# Reading an Interface: Mutations in a Minibinder Against an Aminotransferase

The target is diaminobutyrate--2-oxoglutarate aminotransferase, possibly a single domain of it.

Target sequence: MQASELERLFNDWARPRWQTRLAGGYDEPLYLPVSETGAGEAEIRYREDSVNSALHEIAHWMIAGARRRQQVDYGYWYAPDGRDAAQQAEFERLEVRPQALEWWMAEKLGVRFWVSADNLAAGIGPSPAFCESVAREAARMAAGEGIPPRARDWVGHLERHGYAQRVLPALFTTKRL

Starting binder, a minibinder of 78 residues: MTPQEQLDEIVVSFYKDQIEEALEERVGSLSDRVLRRAAEAIIDRYGVLEPAALDKVLDERVAFYRANPGRFAELEAQ

The site is formed by target helices and the loops between them. It is rich in arginine (Arg67, Arg68, Arg93, Arg97, Arg140), with acidic Glu90 and Glu137 among them and greasy patches at Ile63, Phe91 and Leu94. Binder helix 1 lies along much of it, while a loop and the start of helix 3 cover the rest.

All structures here are modelled, and each mutation's effect is inferred from how a structure prediction model scores the interface; nothing is measured. Each variant is compared with the parent sequence, meaning the best design so far.

## Phe14 to Tyr, Val48 to Thr

What happens when binder Phe14, in helix 1, becomes Tyr, and Val48, in a loop, becomes Thr?

Result: the variant ranks higher and becomes the parent sequence. Phe14 packs against target Arg68 and Leu94. Tyr14 keeps Arg68, reaches Asp73, Gly75 and Tyr76, and hydrogen-bonds to Asp73. Val48 only packs on target Arg93, whereas Thr48 hydrogen-bonds to it. Both mutations add a hydroxyl, which probably suits these charged neighbours, but their shares can't be separated.

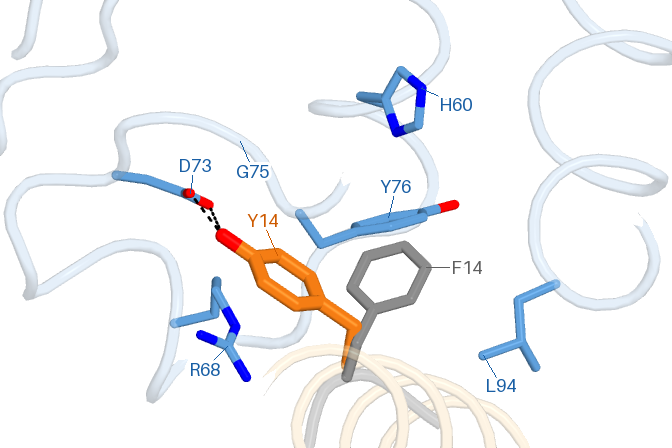
Phe14 to Tyr, with the old side chain in gray, the new one in orange and target residues including Arg68, Asp73 and Tyr76 in blue. The close-ups each come from a single predicted structure, whose polar contacts are dashed; a bond that most other predictions lack is treated as absent in the text.

## Tyr14 to Met, Glu21 to Phe

Can two helix 1 positions of the binder, Tyr14 and Glu21, take Met and Phe?

Result: the variant is inferior by the score, so the parent sequence stays. Tyr14 had its hydrogen bond to target Asp73, and Glu21 packed on Gly65 and formed a salt bridge with Arg150. Neither new side chain is placed with confidence. Phe21 has no charge to offer Arg150, a likely part of the loss, though Met14 may contribute too.

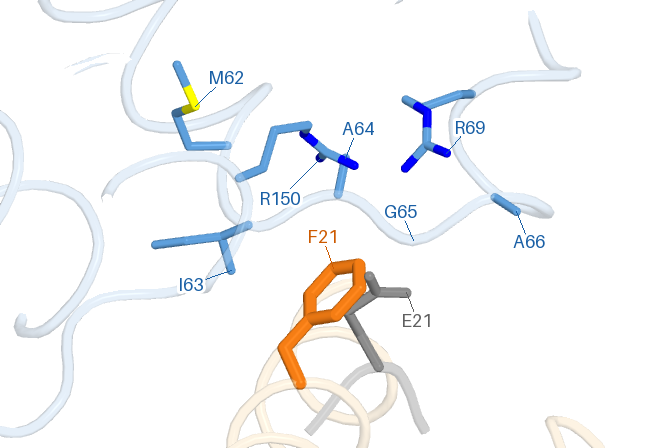
Glu21 to Phe, near target residues Gly65, Ala66 and Arg150.

## Val11 to Ala, Ala52 to Val

Here a binder side chain shrinks in helix 1 (Val11 to Ala) while another grows in helix 3 (Ala52 to Val). How does the pair fare?

Result: the modelled interaction gets weaker, and the parent sequence is kept. Val11 packs on target Glu90 and Leu94, and Ala52 on Arg140; the replacements have no reliable placement. Alanine offers less greasy surface to Leu94, which may matter, but the test doesn't separate the two mutations.

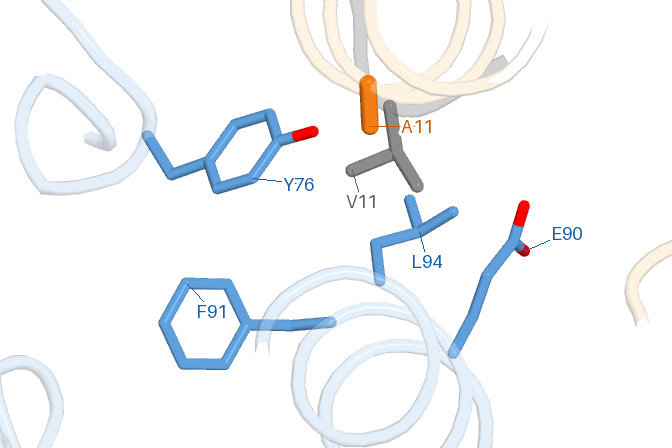
Val11 to Ala, near target residues Glu90, Phe91 and Leu94.

## Pro51 to Phe

Binder Pro51 opens helix 3. What does a large aromatic do there?

Result: the mutation is predicted to diminish binding, and it is not carried forward. Pro51 packs on target Val96, Arg97 and Glu137, while Phe51 has no confident position. Phe is much larger than proline, so crowding is a plausible cause. With only one mutation made, the loss belongs to this position.

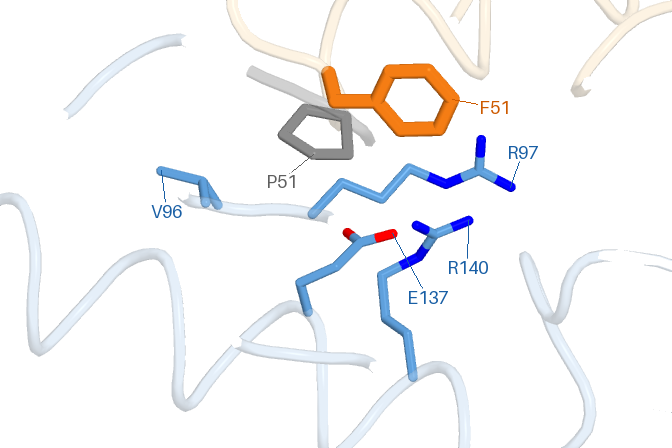
Pro51 to Phe, near target residues Val96, Arg97, Glu137 and Arg140.

## Tyr14 to Trp, Gln18 to Leu

Would helix 1 of the binder do as well with Trp at 14 and Leu at 18?

Result: this variant ranks lower, leaving the parent sequence unchanged. Tyr14 holds its hydrogen bond to target Asp73, and Gln18 packs on Ile63. Neither replacement settles into a trusted pose. Trp is aromatic but bulkier and lacks tyrosine's hydroxyl, which may count against it. Leu should tolerate greasy Ile63, so that contact alone doesn't explain the result.

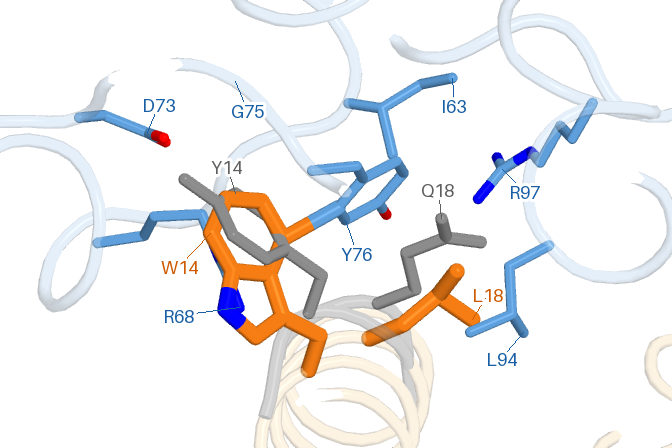
Tyr14 to Trp and Gln18 to Leu, near target residues Ile63, Arg68, Asp73 and Leu94.

## Val11 to Ile, Lys16 to Arg

What if binder Val11 gains a carbon as Ile, while Lys16, also in helix 1, becomes Arg?

Result: the pair is expected to enhance affinity, and both mutations join the parent sequence. Ile11 packs on the same target residues as Val11, Glu90 and Leu94. Residue 16 makes no steady contact before or after. Elsewhere, binder Thr48 trades its hydrogen bond to Arg93 for one to Glu90, and Gln4 no longer packs on Gln87. Ile's extra greasy surface is a reasonable explanation, though not an isolated one.

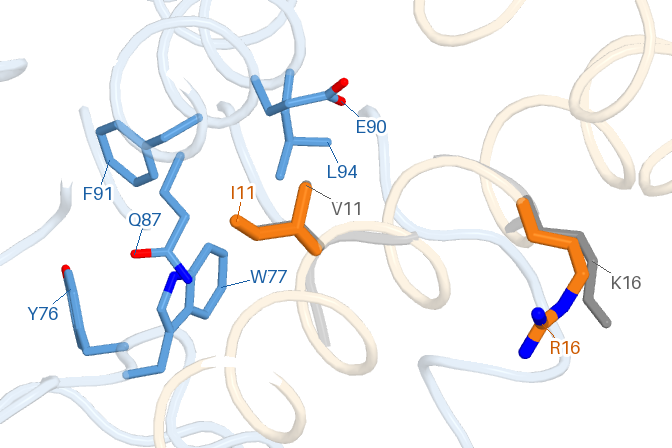
Val11 to Ile and Lys16 to Arg, near target residues Gln87, Glu90, Phe91 and Leu94.

## Asp17 to Glu

Does a longer acid at binder position 17, in helix 1, change anything?

Result: the score is about level, and the parent sequence keeps Asp17. Both acids pack on target Arg68 and form a salt bridge with it. Binder Ser13 loses a backbone hydrogen bond to Arg68. The shared negative charge probably explains why the two are so alike.

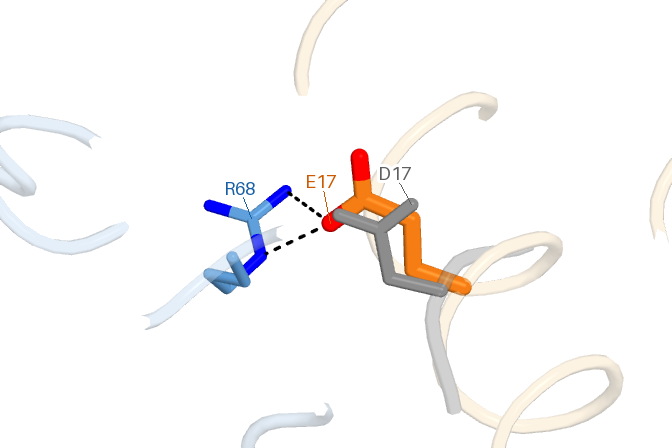
Asp17 to Glu, beside target residue Arg68.

## Leu7 to Met, Ala67 to Glu

How does the design respond to Met at binder position 7, in helix 1, and Glu at 67, in helix 3?

Result: there is next to no difference, so neither mutation is adopted. Leu7 packs on target Arg83 and Gln87; Met7 keeps Gln87 and swaps Arg83 for Ala79. Residue 67 has no steady contact either way. Leu and Met are both greasy and similar in size, which fits the even score.

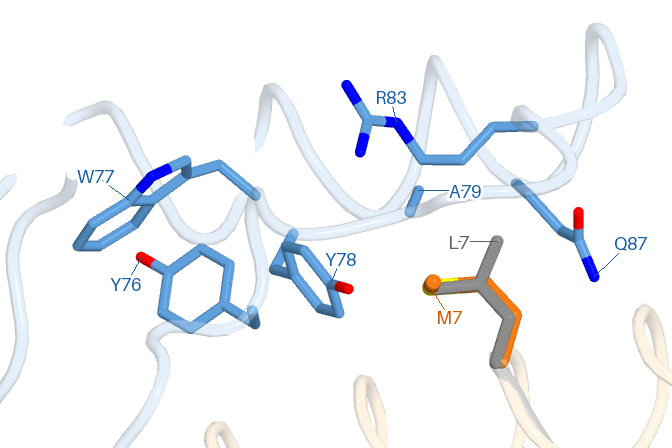
Leu7 to Met, near target residues Ala79, Arg83 and Gln87.

## Pro51 to His

Binder Pro51 is tested again, now with a polar ring. Does His fit?

Result: His51 is expected to reduce affinity, and Pro51 remains. Yet His51 still packs on target Val96, Arg97 and Glu137, and adds a hydrogen bond to Glu137. Losses appear elsewhere: binder Leu7 leaves Arg83, and Thr48 leaves Arg93. These contacts don't clearly account for the result, a reminder that an added hydrogen bond need not bring a better score.

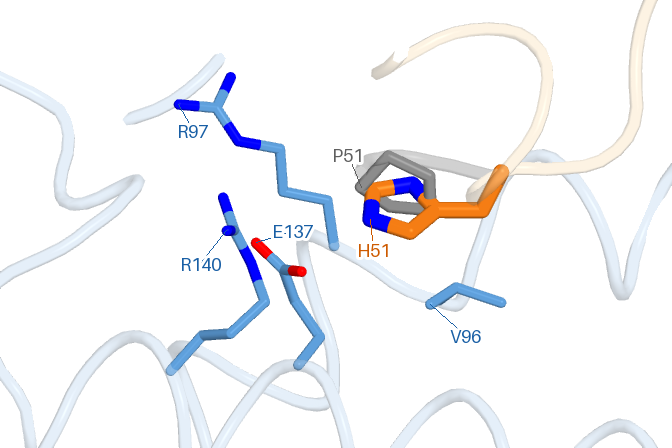
Pro51 to His, near target residues Val96, Arg97, Glu137 and Arg140.

## Gln4 to Asn, Ile11 to Glu

In binder helix 1, Gln4 is shortened to Asn and Ile11 becomes acidic Glu. What follows?

Result: the variant falls far below the parent sequence, which stands. Gln4 hydrogen-bonds to target Gln87 through both backbone and side chain, and Ile11 packs on Glu90 and Leu94. Neither new residue has a dependable pose. Glu11 would put a negative charge near Glu90, a likely source of trouble, although Asn4 may also contribute.

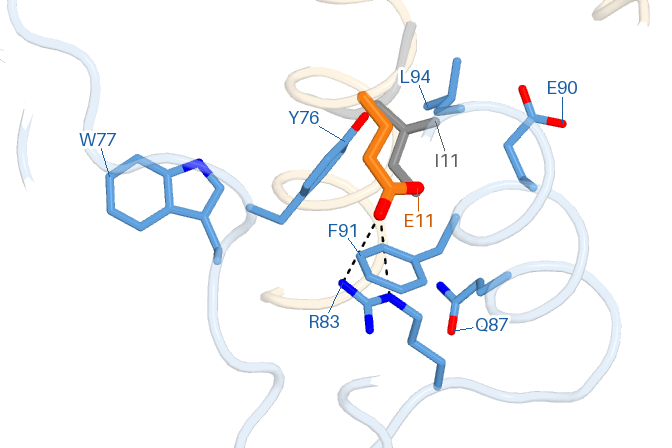
Ile11 to Glu, near target residues Gln87, Glu90, Phe91 and Leu94.

## Glu21 to Asp

What does a shorter acid do at binder position 21, in helix 1?

Result: by the score Asp21 is superior, and it enters the parent sequence. Glu21 packs on target Gly65 and hydrogen-bonds to the backbone of Ala66. Asp21 packs on Ala64, Gly65 and Arg68, hydrogen-bonds to the backbone of Gly65 and forms a salt bridge with Arg68. That new charge pairing probably helps, even though binder Asp17 loses its own salt bridge with Arg68.

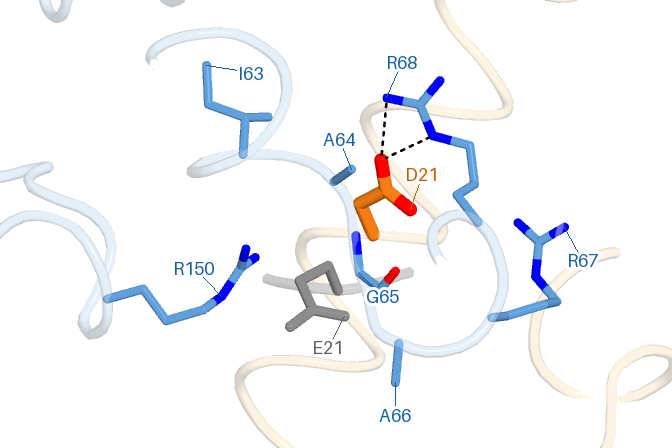
Glu21 to Asp, near target residues Ala64, Gly65, Ala66 and Arg68.

## Asp17 to Lys, Asp21 to Lys

Now both helix 1 acids of the binder, Asp17 and Asp21, turn into Lys. How does the charge swap score?

Result: predicted binding drops sharply, and the parent sequence keeps both acids. Asp17 packs on target Arg68, and Asp21 forms a salt bridge with it. The lysines have no confident placement. Positive charge facing Arg68 should repel, the likeliest reason, but the two positions are not tested apart.

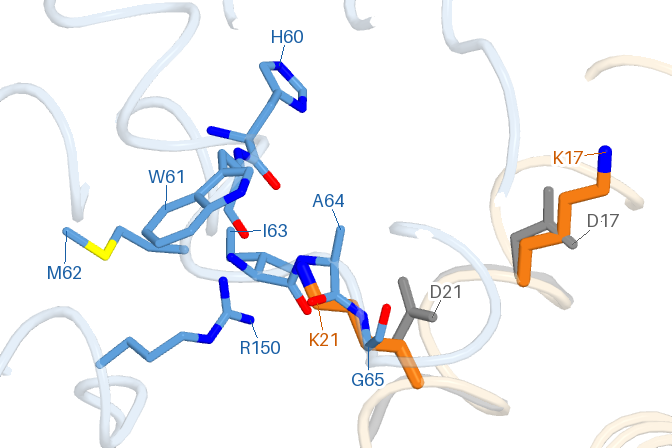
Asp17 to Lys and Asp21 to Lys, with the variant laid onto the earlier design's pose, near target residues Ile63, Ala64 and Gly65.

## Asp32 to Glu, Arg37 to Glu

What happens when two binder helix 2 residues, Asp32 and Arg37, both become Glu?

Result: the modelled interaction gets stronger, and both mutations are carried forward. Asp32 packs on target Arg67 and forms a salt bridge with it; Glu32 keeps only the packing. Residue 37 makes no steady contact in either design. Elsewhere, binder Asp55 gains a salt bridge with Arg97. Added negative charge may suit this arginine-rich site, but the local contacts don't settle it.

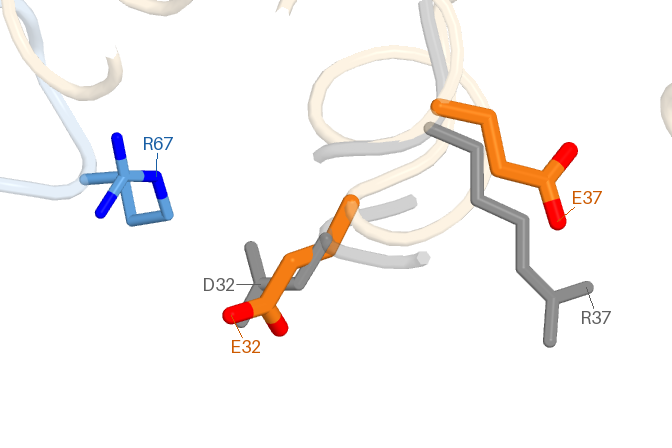
Asp32 to Glu and Arg37 to Glu, near target residue Arg67.

## Ile10 to Leu, Asp21 to Glu, Val27 to Gly, Ala53 to Glu

Four mutations arrive together in the binder: Ile10 to Leu and Asp21 to Glu in helix 1, Val27 to Gly in a loop, and Ala53 to Glu in helix 3. What is their joint effect?

Result: the set is predicted to boost binding, and all four join the parent sequence. The whole pose shifts. Leu10 packs on target Tyr76 where Ile10 packed on Pro80. Glu21 packs on Pro149, giving up Asp21's salt bridge with Arg68. Residues 27 and 53 have no steady contact. Binder Leu7 gains Glu90 and Phe91, while Gln4 and Asp8 lose hydrogen bonds. No single mutation can be credited.

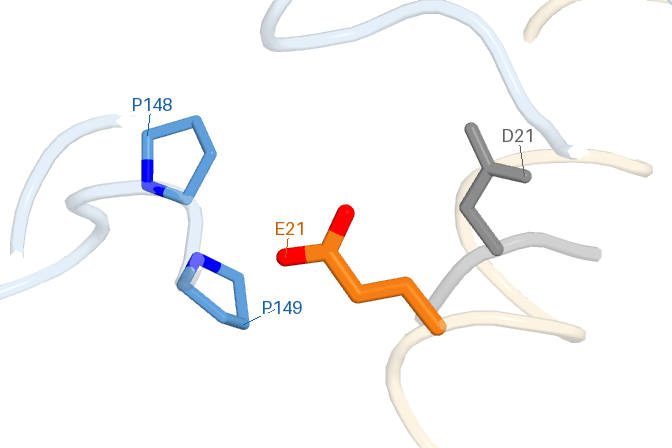
Asp21 to Glu, with the old binder laid onto the new pose, near target residues Pro148 and Pro149.

## Ser13 to Glu, Arg61 to Phe

Finally, binder Ser13, in helix 1, becomes Glu, and Arg61, in helix 3, becomes Phe. Where does this variant land?

Result: it ranks above the parent sequence and replaces it. Ser13 makes only slight contact with target Arg68; Glu13 packs on Arg68 and forms a salt bridge with Arg67. Residue 61 makes no steady contact before or after. The new opposite-charge pairing is a sensible explanation, though Phe61's part is unknown.

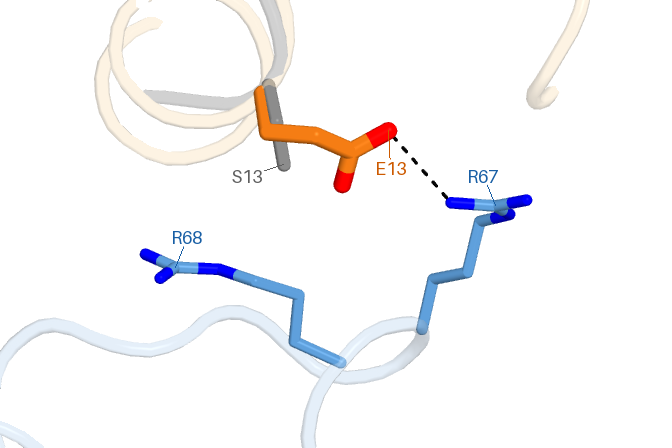
Ser13 to Glu, near target residues Arg67 and Arg68.

## The final design

This last variant is the best overall, and is predicted to bind far better than the starting design.

Final sequence: MTPQEQLDELIVEYYRDQIEEALEERGGSLSERVLREAAEAIIDRYGTLEPAELDKVLDEFVAFYRANPGRFAELEAQ

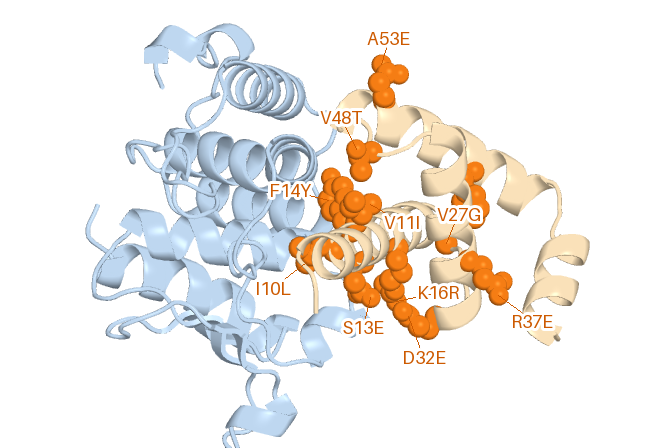
The whole final complex, with the target in pale blue, the binder in pale orange and the side chains that differ from the start as orange spheres.

## What this target wants from a binder

The predictions favor a helix 1 with a greasy side and an acidic side. On the greasy side, binder Leu7, Leu10 and Ile11 meet target Tyr76, Gln87, Glu90, Phe91 and Leu94. Position 11 seems to want a branched, greasy side chain: variants with Ala or Glu there score worse, though each carries a second mutation. Met matches Leu at position 7. Tyr is the favored choice at 14, with Met and Trp both in losing pairs.

On the acidic side, binder Glu13, Asp17 and Glu32 pair with target Arg67 and Arg68, and Glu25 with Arg152. Asp and Glu score alike at 17. Position 21 accepts either acid, depending on the pose, while Phe or Lys there appears only in losing variants. Lysines facing Arg68 are best avoided.

Around helix 3, Pro51 is worth keeping, since Phe and His each lose on their own. Binder Glu50 and Asp55 add salt bridges to target Arg136, Arg97 and Arg140.